Target, a DUF3558 domain-containing protein from Nitrospira sp.: MMSIICRVSIGLCLVSAWAWTPVHAAPQNLCALFTTSEVQTLLGTAVESGETAAMGTGCQWFGKDEESYAIIQAVGPDFWVDPQQAPGYEPIPKLGQSAYSHPDLEGGWRAMVLTPDAAISVVMIGETATRSNTISLVRQVQERRARGK

Starting design, a 92-residue minibinder: MSEKRRKRRMRAAIDLIIIWLNFGAAMRDKLEEAGADEEVLEEFDEFEEEVFETVEYAKEEPTDESIEELEEMAERLFDFLEDGLEELEELQ

Backbone model:
Amino acid sequence: MMSIICRVSIGLCLVSAWAWTPVHAAPQNLCALFTTSEVQTLLGTAVESGETAAMGTGCQWFGKDEESYAIIQAVGPDFWVDPQQAPGYEPIPKLGQSAYSHPDLEGGWRAMVLTPDAAISVVMIGETATRSNTISLVRQVQERRARGK
Amino acid sequence: MSEKRRKRRMRAAIDLIIIWLNFGAAMRDKLEEAGADEEVLEEFDEFEEEVFETVEYAKEEPTDESIEELEEMAERLFDFLEDGLEELEELQ
């Protein structure tokens, strides 16, 4: 019986481990995609230096106002989710293979874009965390990641 | 760390976990469509329950310790999802 947990059993797990290919996007230092000054402009407040997050697949910046933050993340395209049932869901036309936005439950906005090599997610919280600014952020992550390749 | 900064850090960690949980829900559906055993699907459901319990505890008791446990849960969830992708690839 092959389960996610059973794949680490002795004989079959060793064969699977030898055949394993990472399916998520290779982590870049996503904190290097943006300067602190650029994130400060985006959030409308002074920010602390970016911190890697989500085991190297993301970066987060905390505003010095103790309320605002931004999170960006890029993972393999097989992680793509289209939560069409999310309240306030709106697709984003002409961005990647597919893209959408919706309000975050804690205020602010989320946006995601699917590309051939990554599923990219962003979250913005704070007074400047509008749908438009959040879409601008996810678009910039996609564009800057592409340049770094 | 101030109480306000601690709660914000907790919320950011939860935001990351929610992203991973959405991936997990999609993966569970794909595993089911690919014919994964019910026991595999139950393992997803049980792990999801454990994640929610960790999140709820951190929300009720937002200490440095409970937030660290929340961040450790995010690492376990990532590993769990990587294993799930490998399983799905083998079934397809």

The site runs from an acidic loop (target Glu66 and Glu67), across strands bearing Phe62, Tyr69 and Arg110, to a nonpolar patch around Val75 and Phe79. The binder's first helix lies along it, while its third helix reaches target Val23, His24 and Met55. All structures here are computed, and the binding outcomes derive from them rather than from measurement.

## Candidate 1

How would Asp37Gly with Asp83Glu change the interaction with the target?

Prediction: It likely wouldn't change it, so the starting design stays. Neither binder aspartate has a lasting contact. In a shifted pose, Gly37 grazes target Ile5 and Glu83 meets target Met2, while binder Arg5 loses its salt bridge to Glu66.

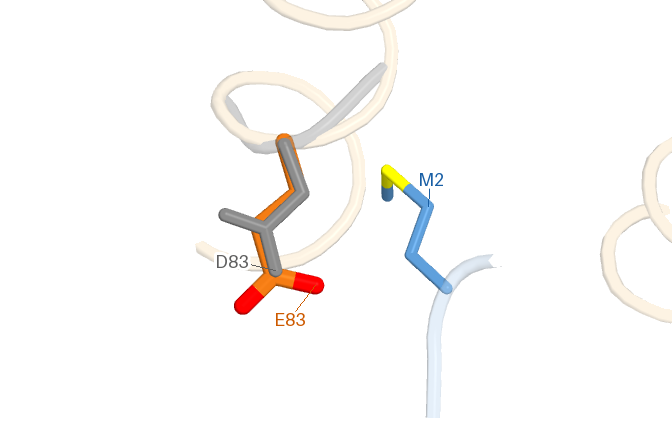
Asp83Glu near target Met2, with the old binder laid onto the new pose; the old side chain is gray, the new one orange and target residues blue. Here and below, any dashes link polar atoms that lie close in one sampled model; a bond that most other predictions lack is treated as absent in the text.

## Candidate 2

Where does the variant with Ala12Gly, Asp83Asn and Glu90Asp land relative to the best design so far?

Prediction: Below it, and it is dropped. Binder Ala12 rests against target Phe62 and Tyr69, whereas positions 83 and 90 have no stable partners. The variant cannot be placed reliably. Glycine removes a methyl group and favors helices less, making it the likeliest cause, though it is not tested alone.

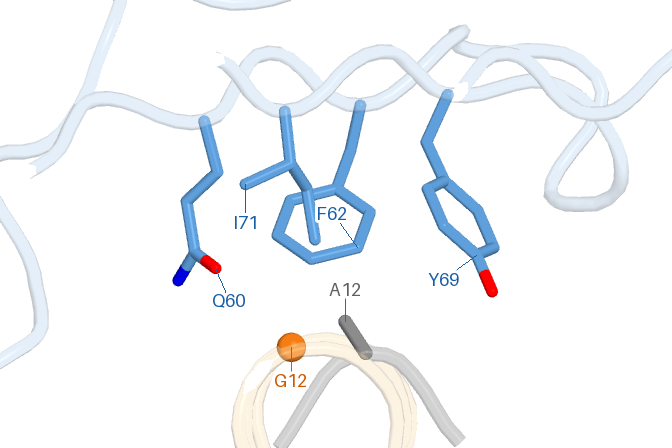
Ala12Gly with target Gln60, Phe62, Tyr69 and Ile71.

## Candidate 3

Do Arg5Lys, Phe23Ile and Glu86His do anything to binding at all?

Prediction: Not really, so they are left behind. The binder repositions, and Lys5 still touches target Glu66 but without the salt bridge. On the first helix, Ile23 keeps target Phe79 and trades Val75 for Val81, suggesting that this patch accepts another hydrophobic shape. His86 loses the glutamate's faint contacts.

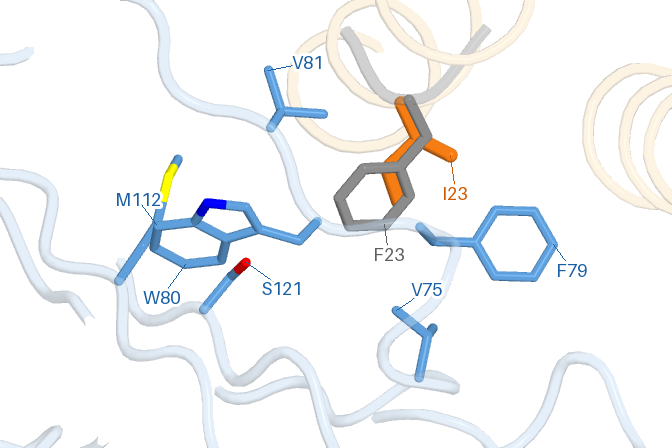
Phe23Ile with target Val75, Phe79, Trp80 and Val81.

## Candidate 4

Do Arg11Lys and Glu87Thr leave the target bound more firmly than the best design so far does?

Prediction: Yes, more firmly, and both carry forward. Binder Arg11 forms a salt bridge with target Glu106. Lys11 instead hydrogen-bonds to that residue's backbone and also leans against Tyr69, so the slimmer side chain may fit better. Position 87 makes no lasting contact either way, but its contribution cannot be separated.

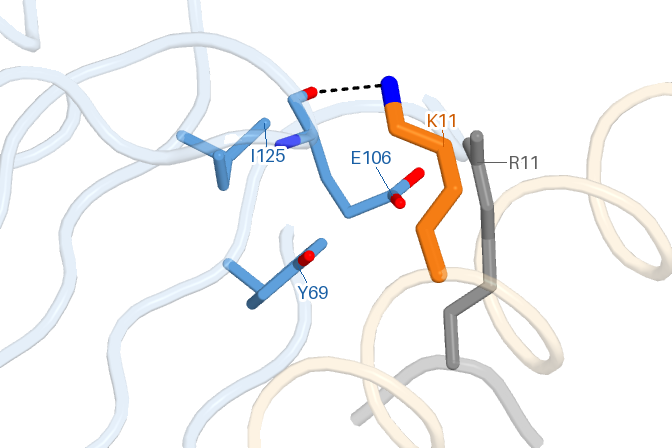
Arg11Lys with target Tyr69, Glu106 and Ile125.

## Candidate 5

How would Glu75Phe with Glu90Arg change the interaction?

Prediction: It would weaken it, so neither is kept. On the third helix, Phe75 touches target Met55 just as the glutamate does, and position 90 stays off the interface. Farther away, binder Arg8 and Asp15 each lose a backbone hydrogen bond with the target. The local contacts do not explain these losses.

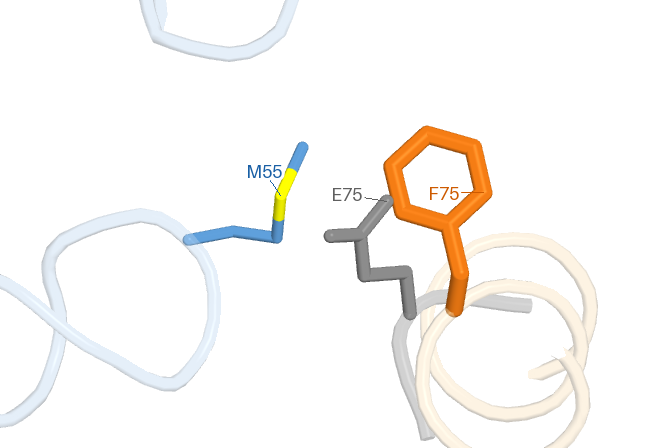
Glu75Phe beside target Met55.

## Candidate 6

Where does the variant with Arg5Glu, Gly84Ala and Glu89Lys land relative to the best design so far?

Prediction: On par, and it is not adopted. Binder Glu5 only brushes the like-charged target Glu66, Ala84 finds no partner, and Lys89 just reaches Asp78. As the binder moves, Arg8 and Lys11 gain salt bridges to target Asp65 and Asp104, perhaps offsetting contacts lost elsewhere.

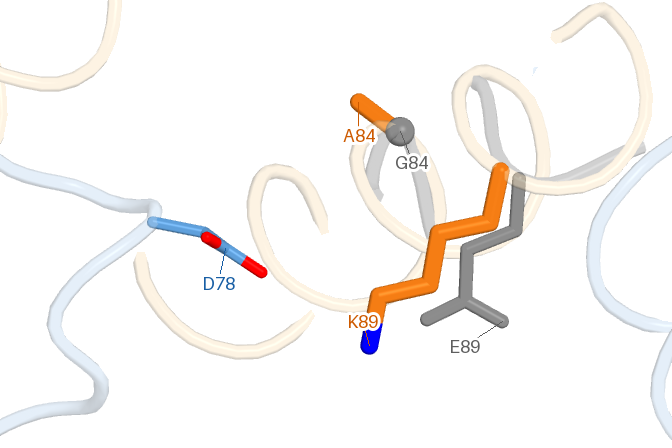
Glu89Lys and Gly84Ala with target Asp78, the old binder laid onto the new pose.

## Candidate 7

Do Arg5Glu, Asp15Thr and Lys59Leu do anything to binding?

Prediction: Yes, they weaken it greatly and are discarded. Binder Asp15, on the first helix, hydrogen-bonds to target Tyr69 and forms a salt bridge with Arg110, while Lys59 only skims Glu106. No trustworthy placement emerges for the variant. Since Arg5Glu is tolerated in candidate 6, suspicion falls mainly on the uncharged threonine.

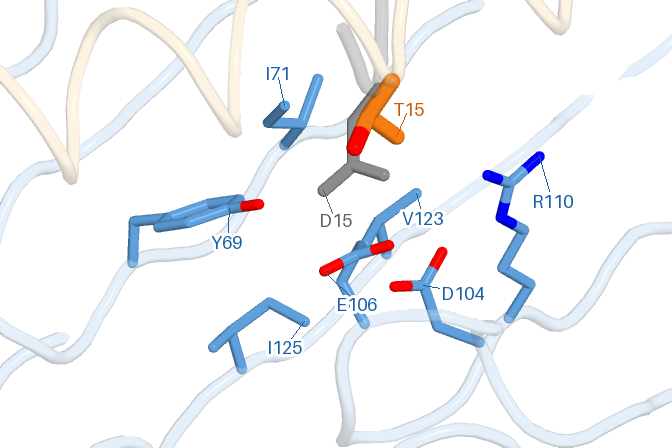
Asp15Thr with target Tyr69, Asp104, Glu106 and Arg110.

## Candidate 8

Do Ile14His and Asp15Glu leave the target bound more firmly than the best design so far does?

Prediction: No, far less firmly, so neither is retained. Binder Glu15 preserves the salt bridge to target Arg110 but loses the hydrogen bonds to Tyr69 and the Arg110 backbone. His14 gives up isoleucine's light touch on Glu106. Charge alone seems insufficient at position 15, where one extra methylene may misplace the carboxylate.

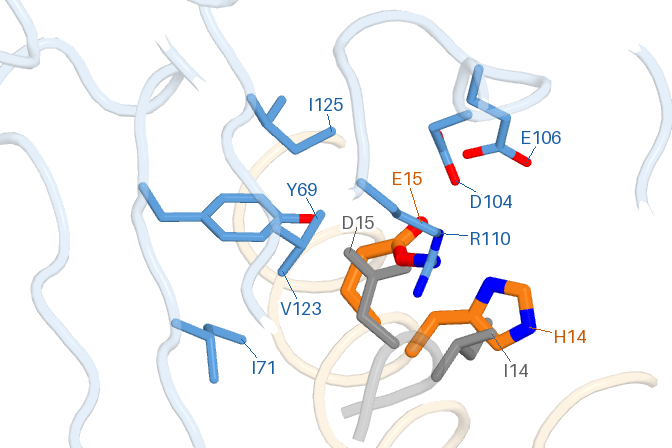
Asp15Glu and Ile14His with target Tyr69, Glu106 and Arg110.

## Candidate 9

How would Asp15Tyr change the interaction?

Prediction: It would weaken it sharply, and Asp15 stays. The new ring lies against target Tyr69, Glu106 and Ile125, but the aspartate's hydrogen bonds and salt bridge vanish. The binder also moves, separating its Lys4 and Arg5 from the acidic loop. This lone substitution isolates position 15, where added bulk apparently cannot replace polar pairing.

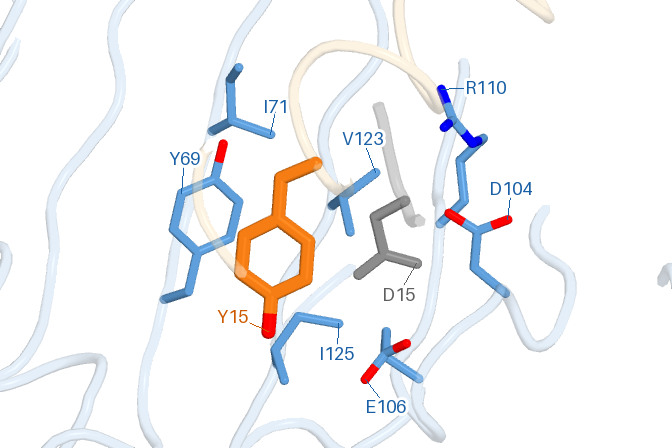
Asp15Tyr with target Tyr69, Glu106, Arg110 and Ile125.

## Candidate 10

Where does the Arg8Gln variant land relative to the best design so far?

Prediction: Above it, and it takes over. On the first helix, Gln8 keeps arginine's hydrogen bonds to the backbones of target Gly63 and Ser68 and its contacts with Phe62, Glu66 and Glu67, losing only Tyr69. No new contact explains the gain. A shorter, neutral hydrogen-bond donor may simply sit more comfortably here, despite the nearby acids.

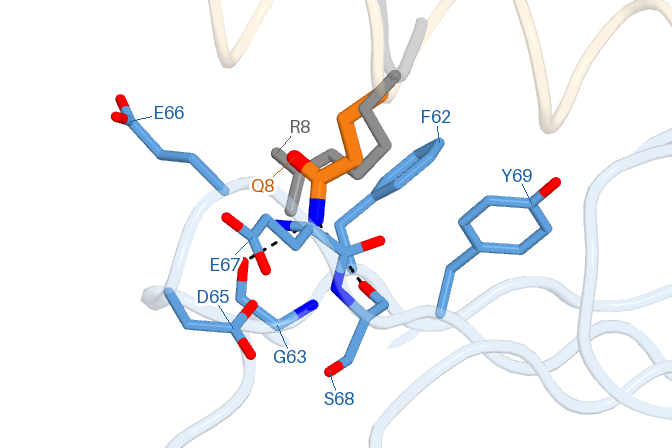
Arg8Gln with target Phe62, Gly63, Glu66, Glu67 and Ser68.

## Candidate 11

Do Ser2Tyr, Arg9Phe and Asp15Arg do anything to binding?

Prediction: Yes, they weaken it severely and are set aside. The binder is displaced, and none of the new residues holds a contact. Gone are binder Ser2's hydrogen bond to target Glu66, Arg9's slight contact with Phe62 and all of Asp15's interactions. Arginine at position 15 could also be repelled by target Arg110.

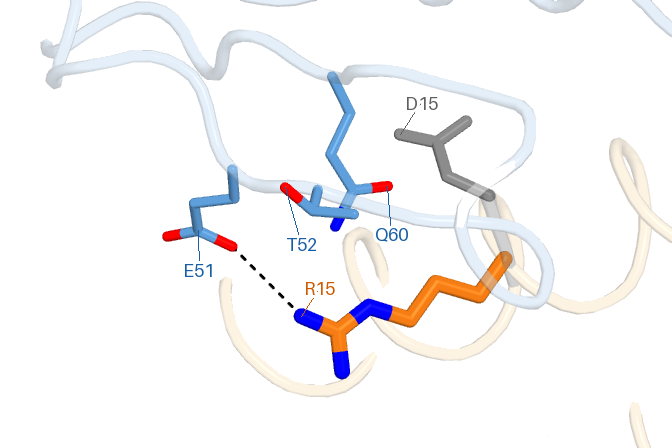
Asp15Arg with target Glu51, Thr52 and Gln60, the old binder laid onto the new pose.

## Candidate 12

Do Lys30Tyr and Glu90Val leave the target bound more firmly than the best design so far does?

Prediction: No, about as firmly, so nothing is carried forward. Binder position 30 swaps a marginal contact with target Asp78 for an equally marginal one with Trp80, and Val90 has no partner. Both seem too peripheral here to matter much.

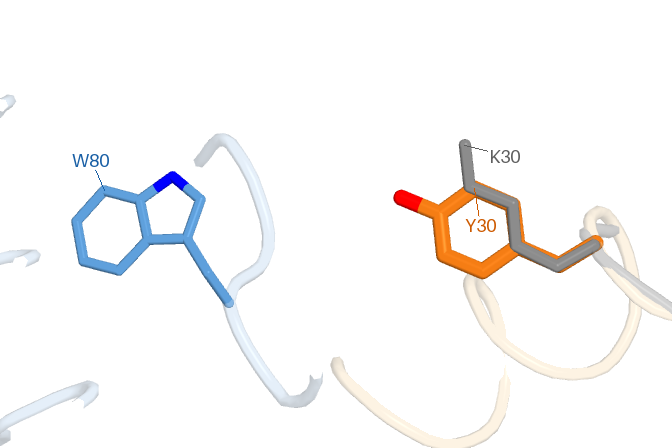
Lys30Tyr near target Trp80, with the old binder laid onto the new pose.

## Candidate 13

How would Ser2Thr with Ile18Asp change the interaction?

Prediction: It would strengthen it, and both join the best design so far. Binder Thr2 preserves serine's hydrogen bond to target Glu66. On the first helix, Ile18 only grazes target Leu105 and Arg110, whereas Asp18 settles against the former and forms a salt bridge with the latter. This second carboxylate at Arg110 plausibly drives the gain, although the pose also changes.

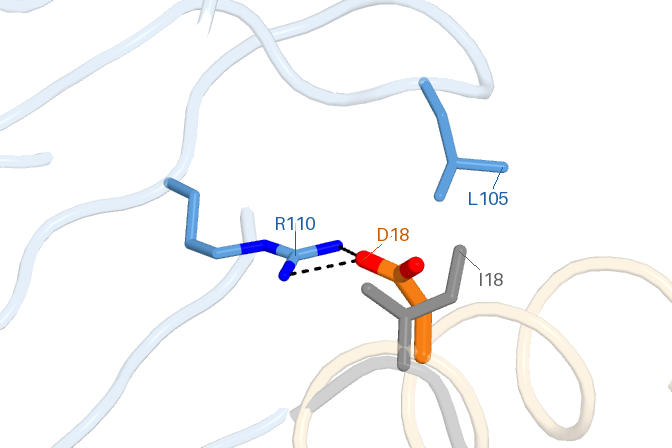
Ile18Asp with target Leu105 and Arg110.

## Candidate 14

Where does the variant with Ala74Phe, Leu81Asn and Leu85Val land relative to the best design so far?

Prediction: Above it, and all three third-helix substitutions are kept. Binder Phe74 reaches target Ala54 and Met55, where alanine makes no lasting contact. Asn81 stays against Phe79, and Val85 keeps Phe79 while exchanging Asp78 for Val23. Binder Lys30 also gains a hydrogen bond to the Asp78 backbone. Fuller nonpolar coverage probably helps, but no single substitution can be credited.

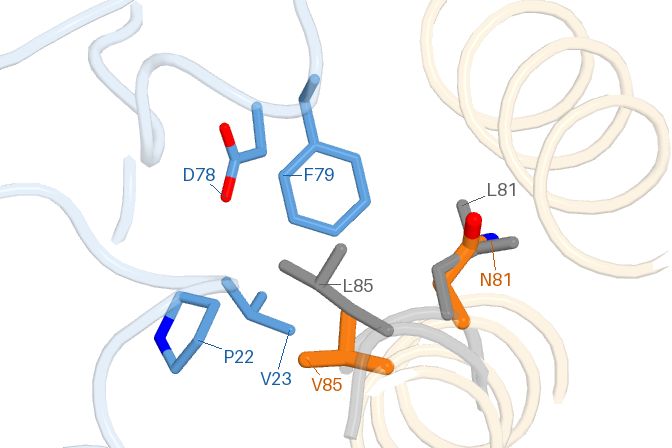
Leu85Val and Leu81Asn with target Pro22, Val23, Asp78 and Phe79.

## Candidate 15

Do Asp15Leu, Asp18Ser and Ala26His do anything to binding?

Prediction: Yes, they weaken it drastically and are rejected. Both binder salt bridges to target Arg110 disappear. Leu15 touches Tyr69 and Val123 but has no side-chain hydrogen bond to offer, and Ser18 manages only a hydrogen bond to Arg110. His26 adds a contact with Val81, apparently too little to compensate.

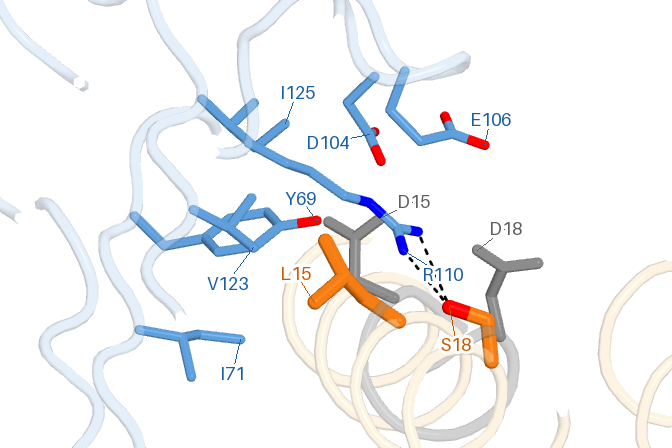
Asp15Leu and Asp18Ser with target Tyr69, Arg110 and Val123.

## Candidate 16

Do Arg5Lys, Lys30Phe and Phe78Met leave the target bound more firmly than the best design so far does?

Prediction: No, less firmly, so they are not adopted. Binder Lys5 retains arginine's salt bridge to target Glu48 and its contact with Glu66. Phe30 loses the hydrogen bond to the Asp78 backbone, and Met78 keeps Met55 but trades His24 for Val23. The cost probably lies with these two substitutions, in unknown shares.

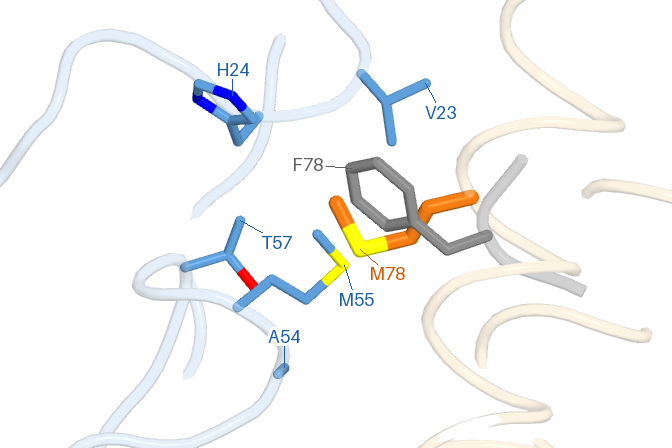
Phe78Met with target Val23, His24, Ala54, Met55 and Thr57.

## What this target wants

Candidate 14 is the best design overall, with a confidently modelled interface and predicted binding far stronger than the start's. It carries Ser2Thr, Arg8Gln, Arg11Lys, Ile18Asp, Ala74Phe, Leu81Asn, Leu85Val and Glu87Thr.

Final sequence: MTEKRRKQRMKAAIDLIDIWLNFGAAMRDKLEEAGADEEVLEEFDEFEEEVFETVEYAKEEPTDESIEELEEMFERLFDFNEDGVETLEELQ

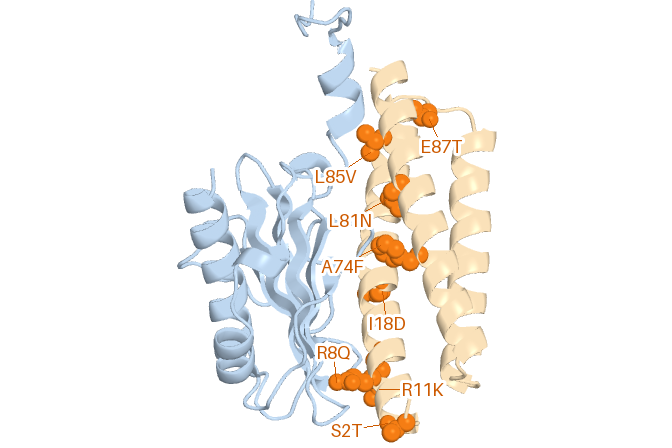
The final complex, with the target pale blue, the binder pale orange and side chains that differ from the start as orange spheres.

Above all, the predictions favor aspartate at binder position 15, pairing with target Tyr69 and Arg110, supported by a second aspartate at 18. Nearby they favor lysine at 11 beside Glu106 and alanine at 12 against Phe62 and Tyr69. At the acidic loop, the preferred design offers a small hydroxyl side chain at 2, a positive charge at 4 and neutral glutamine at 8 for backbone hydrogen bonds, while position 5 is more forgiving.

Across the nonpolar surface, that design sets binder Trp20 and Phe23 against target Val75, Phe74 and Phe78 against Met55, and Val85 against Val23 and Phe79, with Lys30 bonding to the Asp78 backbone. Most of these preferences come from grouped substitutions or unchanged contacts, so they are less certain than those at 8 and 15.

The predictions argue most strongly against replacing Asp15, even with glutamate. More tentatively, they disfavor glycine at 12, phenylalanine at 75, and giving up Lys30 and Phe78 together.